Engineer: The target is an acetyltransferase from Burkholderiales, possibly just one domain of it: MHITISTPTDEQVRTGALGRRLRLYNHSFVGEYPEQQYIRLDARDGNGRLLGGLRGFVFLYWLNVEVLFVEEDARGAGLGSRLLAEAERQAVALGAKNAKLDTFEWQAREFYARHGYEVYARIDDYAPGYWLAYMKKTLAR

The starting binder is a nanobody of 113 residues: QVQLVESGGGLVQPGRSLRLSCAASGYTISNDAMAWYRQAPGKQRELVASIISSGTTNYADSVKGRFTISRDNGKNTVYLQMNSLKPEDTAVYYCNVVTPNYWGQGTQVTVSS

Folding the sequences together gives this model.
Amino acid sequence: MHITISTPTDEQVRTGALGRRLRLYNHSFVGEYPEQQYIRLDARDGNGRLLGGLRGFVFLYWLNVEVLFVEEDARGAGLGSRLLAEAERQAVALGAKNAKLDTFEWQAREFYARHGYEVYARIDDYAPGYWLAYMKKTLAR
Amino acid sequence: QVQLVESGGGLVQPGRSLRLSCAASGYTISNDAMAWYRQAPGKQRELVASIISSGTTNYADSVKGRFTISRDNGKNTVYLQMNSLKPEDTAVYYCNVVTPNYWGQGTQVTVSS
């Protein structure tokens, strides 16, 4: 059998064909589950300036927090905590039982720890001299 | 302006049933996750049931097997069928569009002999 390995076009990738086939395969093990459900939050001041936000998604009973950011001049008023709490609330309503994220050594491991996240894995020297931590939390039952 | 109006609450005896309705206006709910929350006096608001746009449902452990969430997109309405009611189900029940996070005013359910 002749097989060619090649780089697809952007249009070919956008069809999502591989993801659909893999999802069908996974359904044979765990049953059908919904597509990835996005959670997107912005926090803005009265003039529309973006002060912070969260980007994440729910997949297969897990909230994945991809980005949580708050501008330095907006810190100290609990905005990061409020964004995280709202994302977790939405995630539970979308079927999540757990949350996970990763965070670099210089970022906010202690912030997530205060919100009930615990480290379950760590990669040393992910950036030279700095680790990356993987953290998780049980949400609702 | 978006409005969610809950109805169907009331006073019932333990073991009886109630059906809550949440009619949405000013917003079409068909593509959104919908949820029912409840809040008893002195307690935090808690998720009771949810239904996402694909129809997948989720329930709090305390209500599994007794409560059923459903939706009728043609009537722009979500329902909560509440069977085998217990005194601990006494609360104000709120309808929620999960994202963009709209809330109703709530309907009182009281389960008491």

How does it sit on the target?

Analyst: Mostly against one helix. With each chain numbered sequentially, not by an antibody scheme, binder Tyr37, Asn96, Asn101 and the backbone of Val98 hydrogen-bond to target Arg89. Binder Asn101 also bonds to target Glu86, and binder Thr99 to target Gln90. Binder Leu47, Ser50, Ile52 and Val98 cover target Val92, Ala93 and Leu94 between them. All structures here are computed, and each mutation's effect is inferred from a predicted interface, not measured.

Engineer: In CDR2, binder Ser50 rests on target Ala93 and hydrogen-bonds to its backbone. What does S50R do?

Analyst: It is predicted to impair binding, so the starting design remains the parent, the best design so far. The mutant has no reliable placement on the target. Arginine is probably too long for a spot so close to the helix.

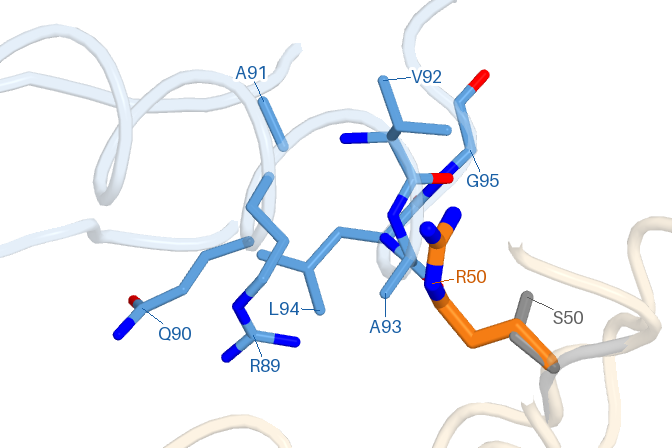
S50R overlaid on the parent's pose, with the old side chain gray, the new one orange and target residues, including Ala93 and Leu94, blue. Here and below, any dashes link polar atoms that lie close in one sampled model; the text follows the consensus of the predictions, so the two can differ.

Engineer: Binder Asn58, also in CDR2, only grazes target Val92, Gly95 and Lys97. What about N58D?

Analyst: Predicted affinity falls, and the binding arrangement becomes uncertain. Aspartate might seem a partner for target Lys97, but the cost of bringing a charge near an otherwise nonpolar patch may outweigh that attraction.

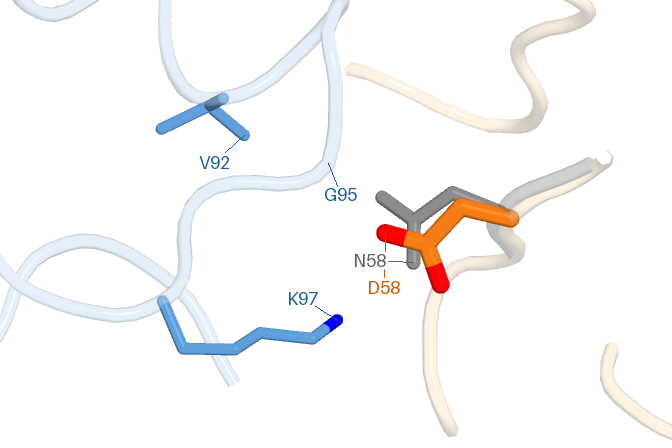
N58D on the parent's pose, with target Val92, Gly95 and Lys97.

Engineer: S50T keeps a hydroxyl where the binder's serine bonds to target Ala93. How does it fare?

Analyst: It underperforms the parent in silico, with no dependable contacts to read. Threonine's extra methyl group may crowd the helix or turn the hydroxyl away from the backbone.

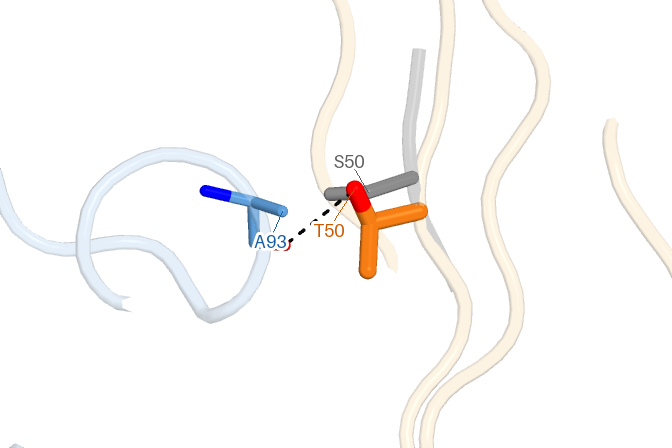
S50T beside target Ala93.

Engineer: In CDR1, binder Ala33 just brushes target Leu94. What happens with A33Q?

Analyst: That mutation is expected to reduce affinity. Where the mutant sits is unclear, but a longer, polar side chain plausibly lacks both room and a partner beside the leucine.

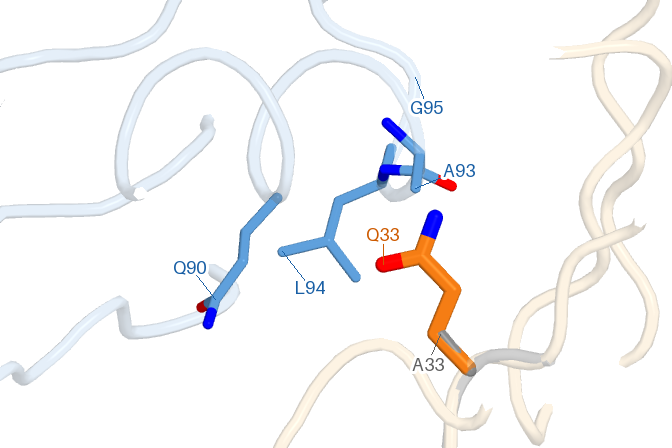
A33Q on the parent's pose, with target Gln90, Ala93, Leu94 and Gly95.

Engineer: Binder Ile52, in CDR2, lies against target Pro34 and Leu94. And I52S?

Analyst: It is predicted to be damaging, and no trustworthy complex emerges. Both target side chains are hydrophobic, and a small, polar serine would presumably leave them uncovered.

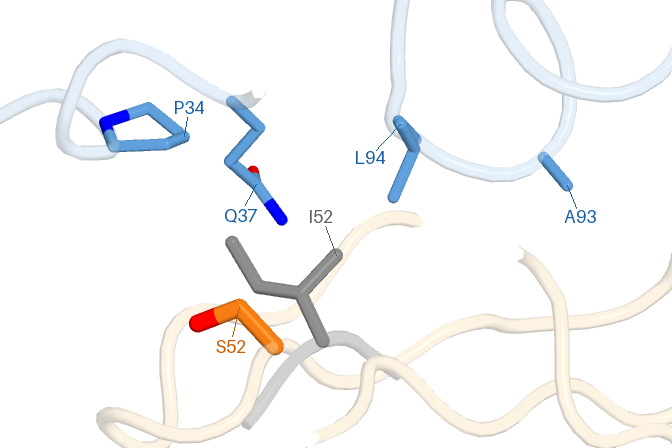
I52S with target Pro34, Gln37, Ala93 and Leu94.

Engineer: S50I puts a hydrophobic side chain where the binder's serine meets target Ala93. What follows?

Analyst: Predicted affinity drops, and the nanobody's position is unresolved. Isoleucine cannot make serine's side-chain hydrogen bond. Like arginine and threonine, it is also larger, which suggests that space is the shared problem.

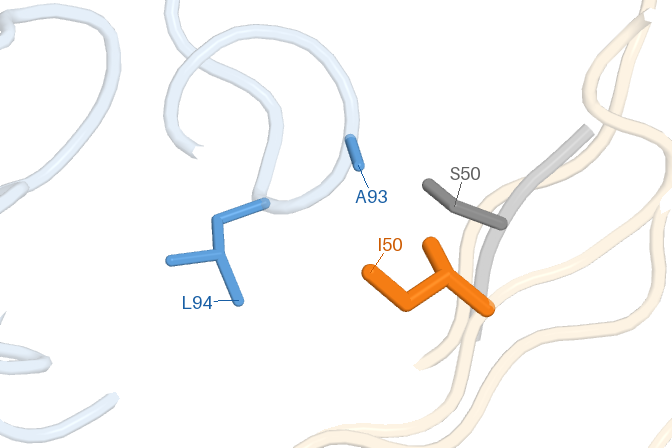
S50I with target Ala93 and Leu94.

Engineer: In CDR3, binder Asn101 hydrogen-bonds to target Glu86 and Arg89. How does N101Y compare?

Analyst: The mutant underperforms in silico and cannot be placed with any certainty. A rigid aromatic ring may not fit beside those charged side chains as the compact amide does.

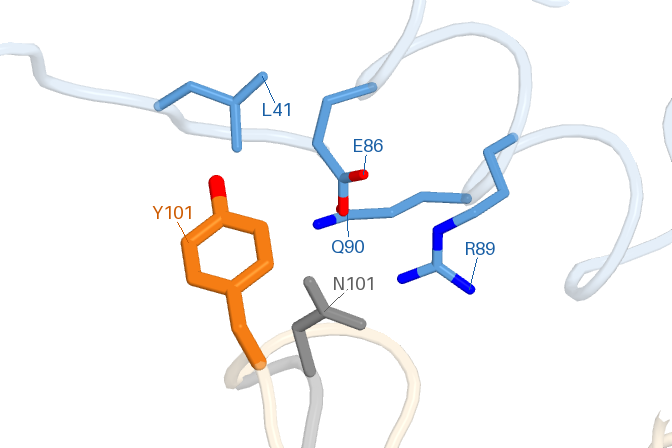
N101Y with target Leu41, Glu86, Arg89 and Gln90.

Engineer: N58E lengthens the binder side chain that skims target Val92, Gly95 and Lys97. What is the prediction?

Analyst: It is expected to reduce affinity. The geometry is too doubtful to show a salt bridge to the lysine. Together with aspartate, it suggests that negative charge suits this position poorly at either length.

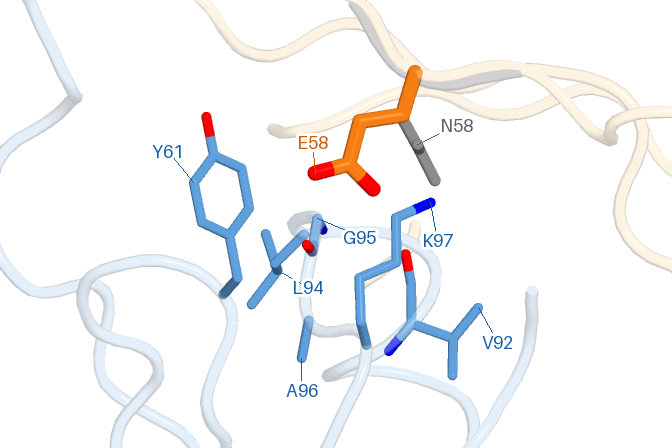
N58E on the parent's pose, with target residues including Tyr61, Gly95 and Lys97.

Engineer: Binder Val98, in CDR3, nestles against target Gln90 and Ala93 while its backbone bonds to target Arg89. What does V98Y do?

Analyst: It is predicted to impair binding, leaving no convincing arrangement of the two proteins. Tyrosine's bulk could push the loop off the helix, disturbing the backbone bond as well.

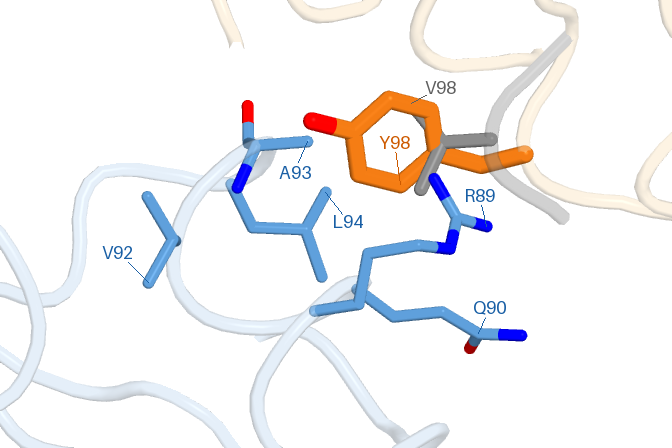
V98Y on the parent's pose, with target residues including Arg89, Gln90 and Ala93.

Engineer: And V98S, putting something smaller against target Gln90 and Ala93?

Analyst: Predicted affinity falls here too, and the new contacts are uncertain. Serine should fit, so the likelier cost is losing valine's methyl groups against the helix.

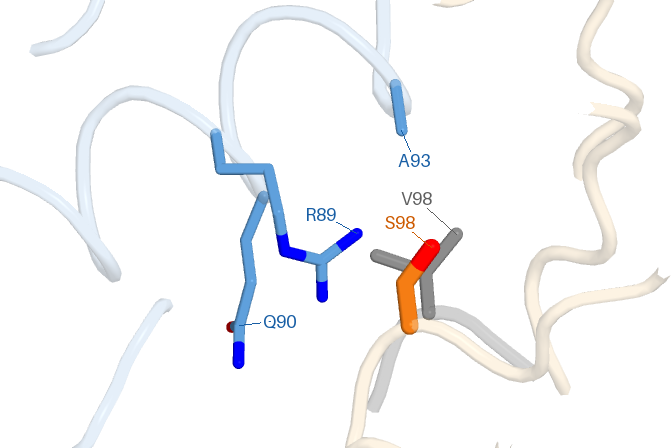
V98S on the parent's pose, with target Arg89, Gln90 and Ala93.

Engineer: N101W replaces the binder amide that bonds to target Glu86 and Arg89 with an indole. How does that go?

Analyst: It is predicted to be damaging. Tryptophan can stack on arginine, but no reliable structure supports that here. As with tyrosine, size may be the obstacle.

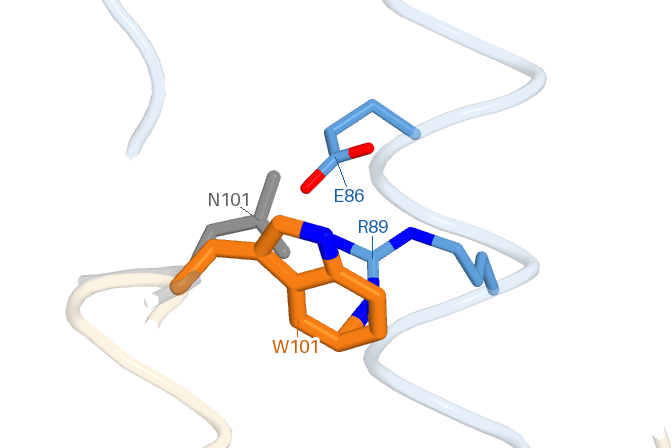
N101W with target Glu86 and Arg89.

Engineer: What about N101R, bringing a positive charge to those same target partners, Glu86 and Arg89?

Analyst: It underperforms the parent in silico, without a well-defined binding mode. Any attraction to the glutamate may be offset by repulsion from the target's arginine, and this is another large side chain.

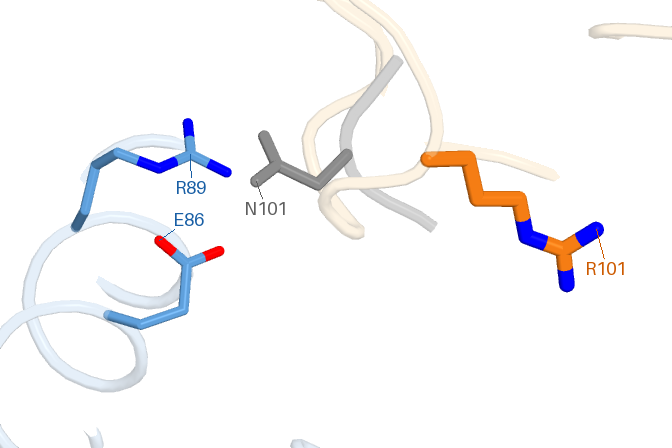
N101R on the parent's pose, with target Glu86 and Arg89.

Engineer: N58F puts a ring where the binder's asparagine lightly meets target Val92, Gly95 and Lys97. What is the result?

Analyst: It is predicted to improve binding, and this mutant becomes the parent. Binder Phe58 lies against target Leu94 and Gly95, and elsewhere binder Asn101 gains packing against target Arg89. Glycine leaves its backbone accessible, so a flat, uncharged ring probably covers this patch better than the amide or either acid.

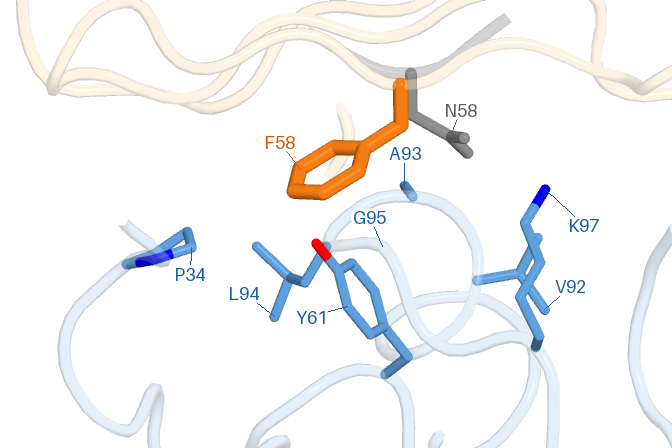
N58F with target residues including Tyr61, Leu94 and Gly95.

Engineer: On that parent, A33Y puts a ring at the binder alanine that grazes target Leu94. How does it compare?

Analyst: Predicted affinity falls sharply, and no credible placement remains. Since glutamine also fares poorly here, alanine's slight contact may reflect a tight space with little room to grow.

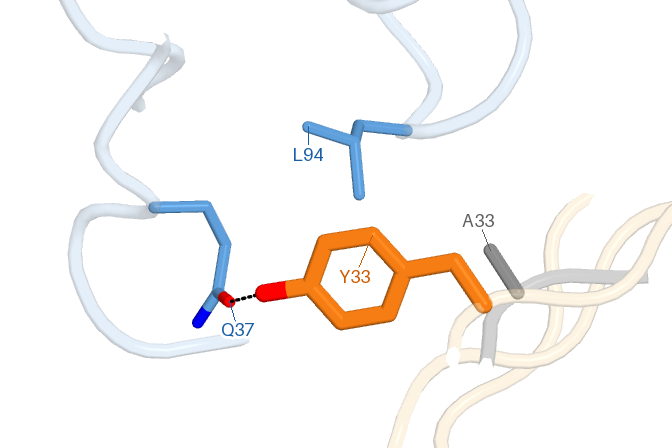
A33Y with target Gln37 and Leu94.

Engineer: Binder Phe58 now covers target Leu94 and Gly95. What does F58L do?

Analyst: It is expected to reduce affinity, so phenylalanine stays. The mutant's contacts cannot be trusted, but hydrophobicity alone seems insufficient: branched leucine lacks the ring's reach and flat face.

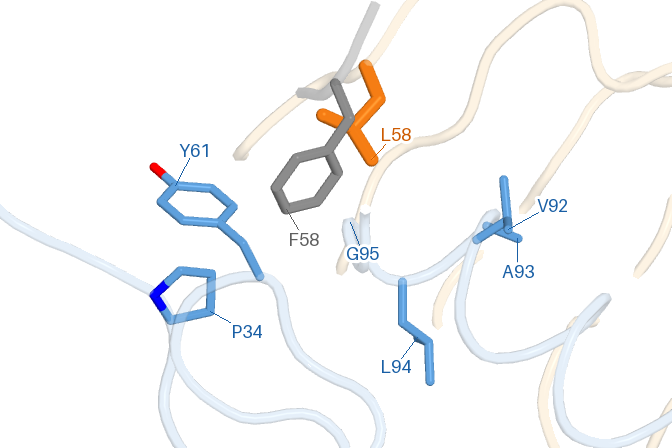
F58L with target residues including Tyr61, Leu94 and Gly95.

Engineer: V98A trims the binder valine that sits on target Gln90 and Ala93 and bonds through its backbone to target Arg89. What happens?

Analyst: The mutant underperforms in silico. Binder Ala98 keeps the backbone bond but loses the packing, while binder Phe58 picks up target Tyr61. With the serine and tyrosine results, this suggests that valine's side chain is well sized for the helix surface.

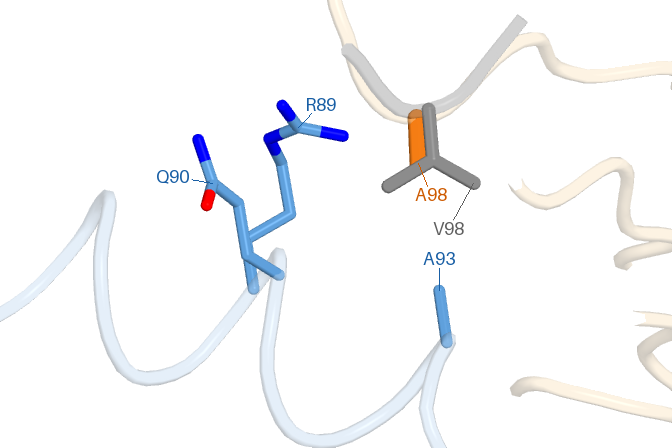
V98A with target Arg89, Gln90 and Ala93.

Engineer: In the current parent, binder Asn101 both bonds to and leans on target Arg89. What about N101V?

Analyst: Predicted affinity rises, and the parent becomes N58F+N101V. Binder Val101 only skims target Glu86, Arg89 and Gln90. The hydrogen bonds from the binder's Val98 backbone to target Arg89 and from binder Thr99 to target Gln90 also disappear. In exchange, binder Tyr37, Leu47 and Phe58 gain packing against target Arg89, Ala93 and Tyr61, respectively. Valine's own contacts do not explain the gain. Perhaps a compact residue lets the interface settle in a way that the bulky replacements, tried on the starting design, do not.

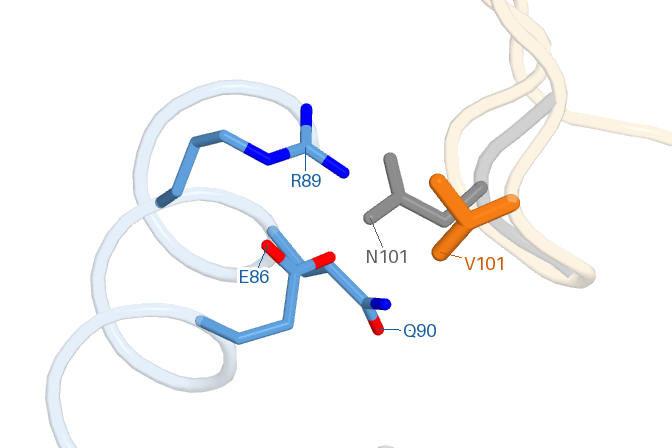
N101V with the earlier binder overlaid on the new pose, beside target Glu86, Arg89 and Gln90.

Engineer: I52L swaps the binder isoleucine on target Pro34 and Leu94 for its isomer. How does it fare?

Analyst: It outperforms the parent in silico and is kept. Binder Leu52 meets the same target residues, so the contacts alone give no explanation. Moving the branch one carbon outward may improve the fit while preserving the hydrophobic cover that serine lacks.

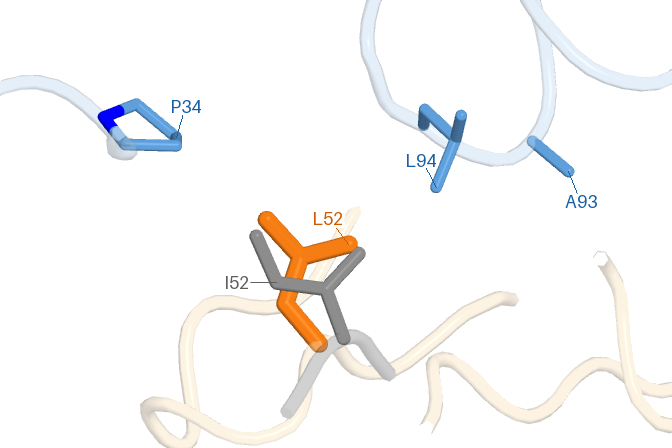
I52L with target Pro34, Ala93 and Leu94.

Engineer: Which design comes out best overall?

Analyst: I52L+N58F+N101V, which outperforms the starting design in silico by a wide margin, although its predicted interface carries only moderate confidence. Its sequence is: QVQLVESGGGLVQPGRSLRLSCAASGYTISNDAMAWYRQAPGKQRELVASILSSGTTFYADSVKGRFTISRDNGKNTVYLQMNSLKPEDTAVYYCNVVTPVYWGQGTQVTVSS

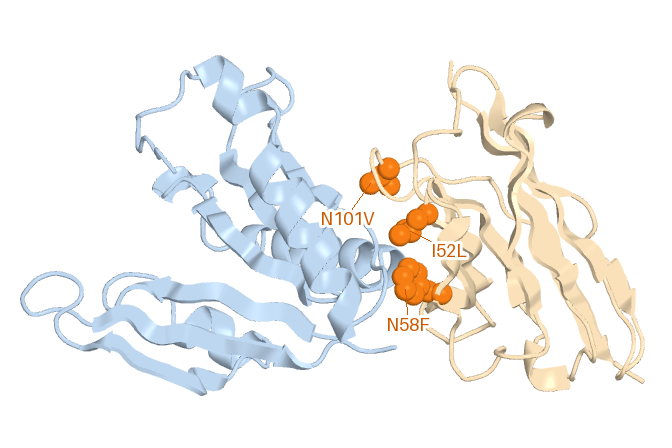
The whole final complex, with the target pale blue, the binder pale orange and the side chains changed by I52L+N58F+N101V as orange spheres.

Engineer: So what does this target want from a binder?

Analyst: The predictions favor close, largely hydrophobic coverage of the target helix from Arg89 to Leu94 and the loops beside it. In the binder's CDR2, they favor leucine at 52 against target Pro34 and Leu94, phenylalanine at 58 against target Tyr61, Leu94 and Gly95, and a small serine at 50 bonding to the backbone of target Ala93. In CDR3, they favor valine at 98 against target Gln90, Ala93 and Leu94, and a compact valine at 101, even at the cost of hydrogen bonds.

The framework contributes too, though no mutant tests it. In the final model, binder Tyr37 bonds to target Arg89 and joins binder Trp103 in packing against it, while binder Leu47 covers target Val92 and Ala93.

On the binder, the predictions argue against enlarging Ala33 or Ser50, putting serine at 52, using an acid or leucine in place of the ring at 58, shrinking Val98 or making it tyrosine, and placing a bulky side chain at 101.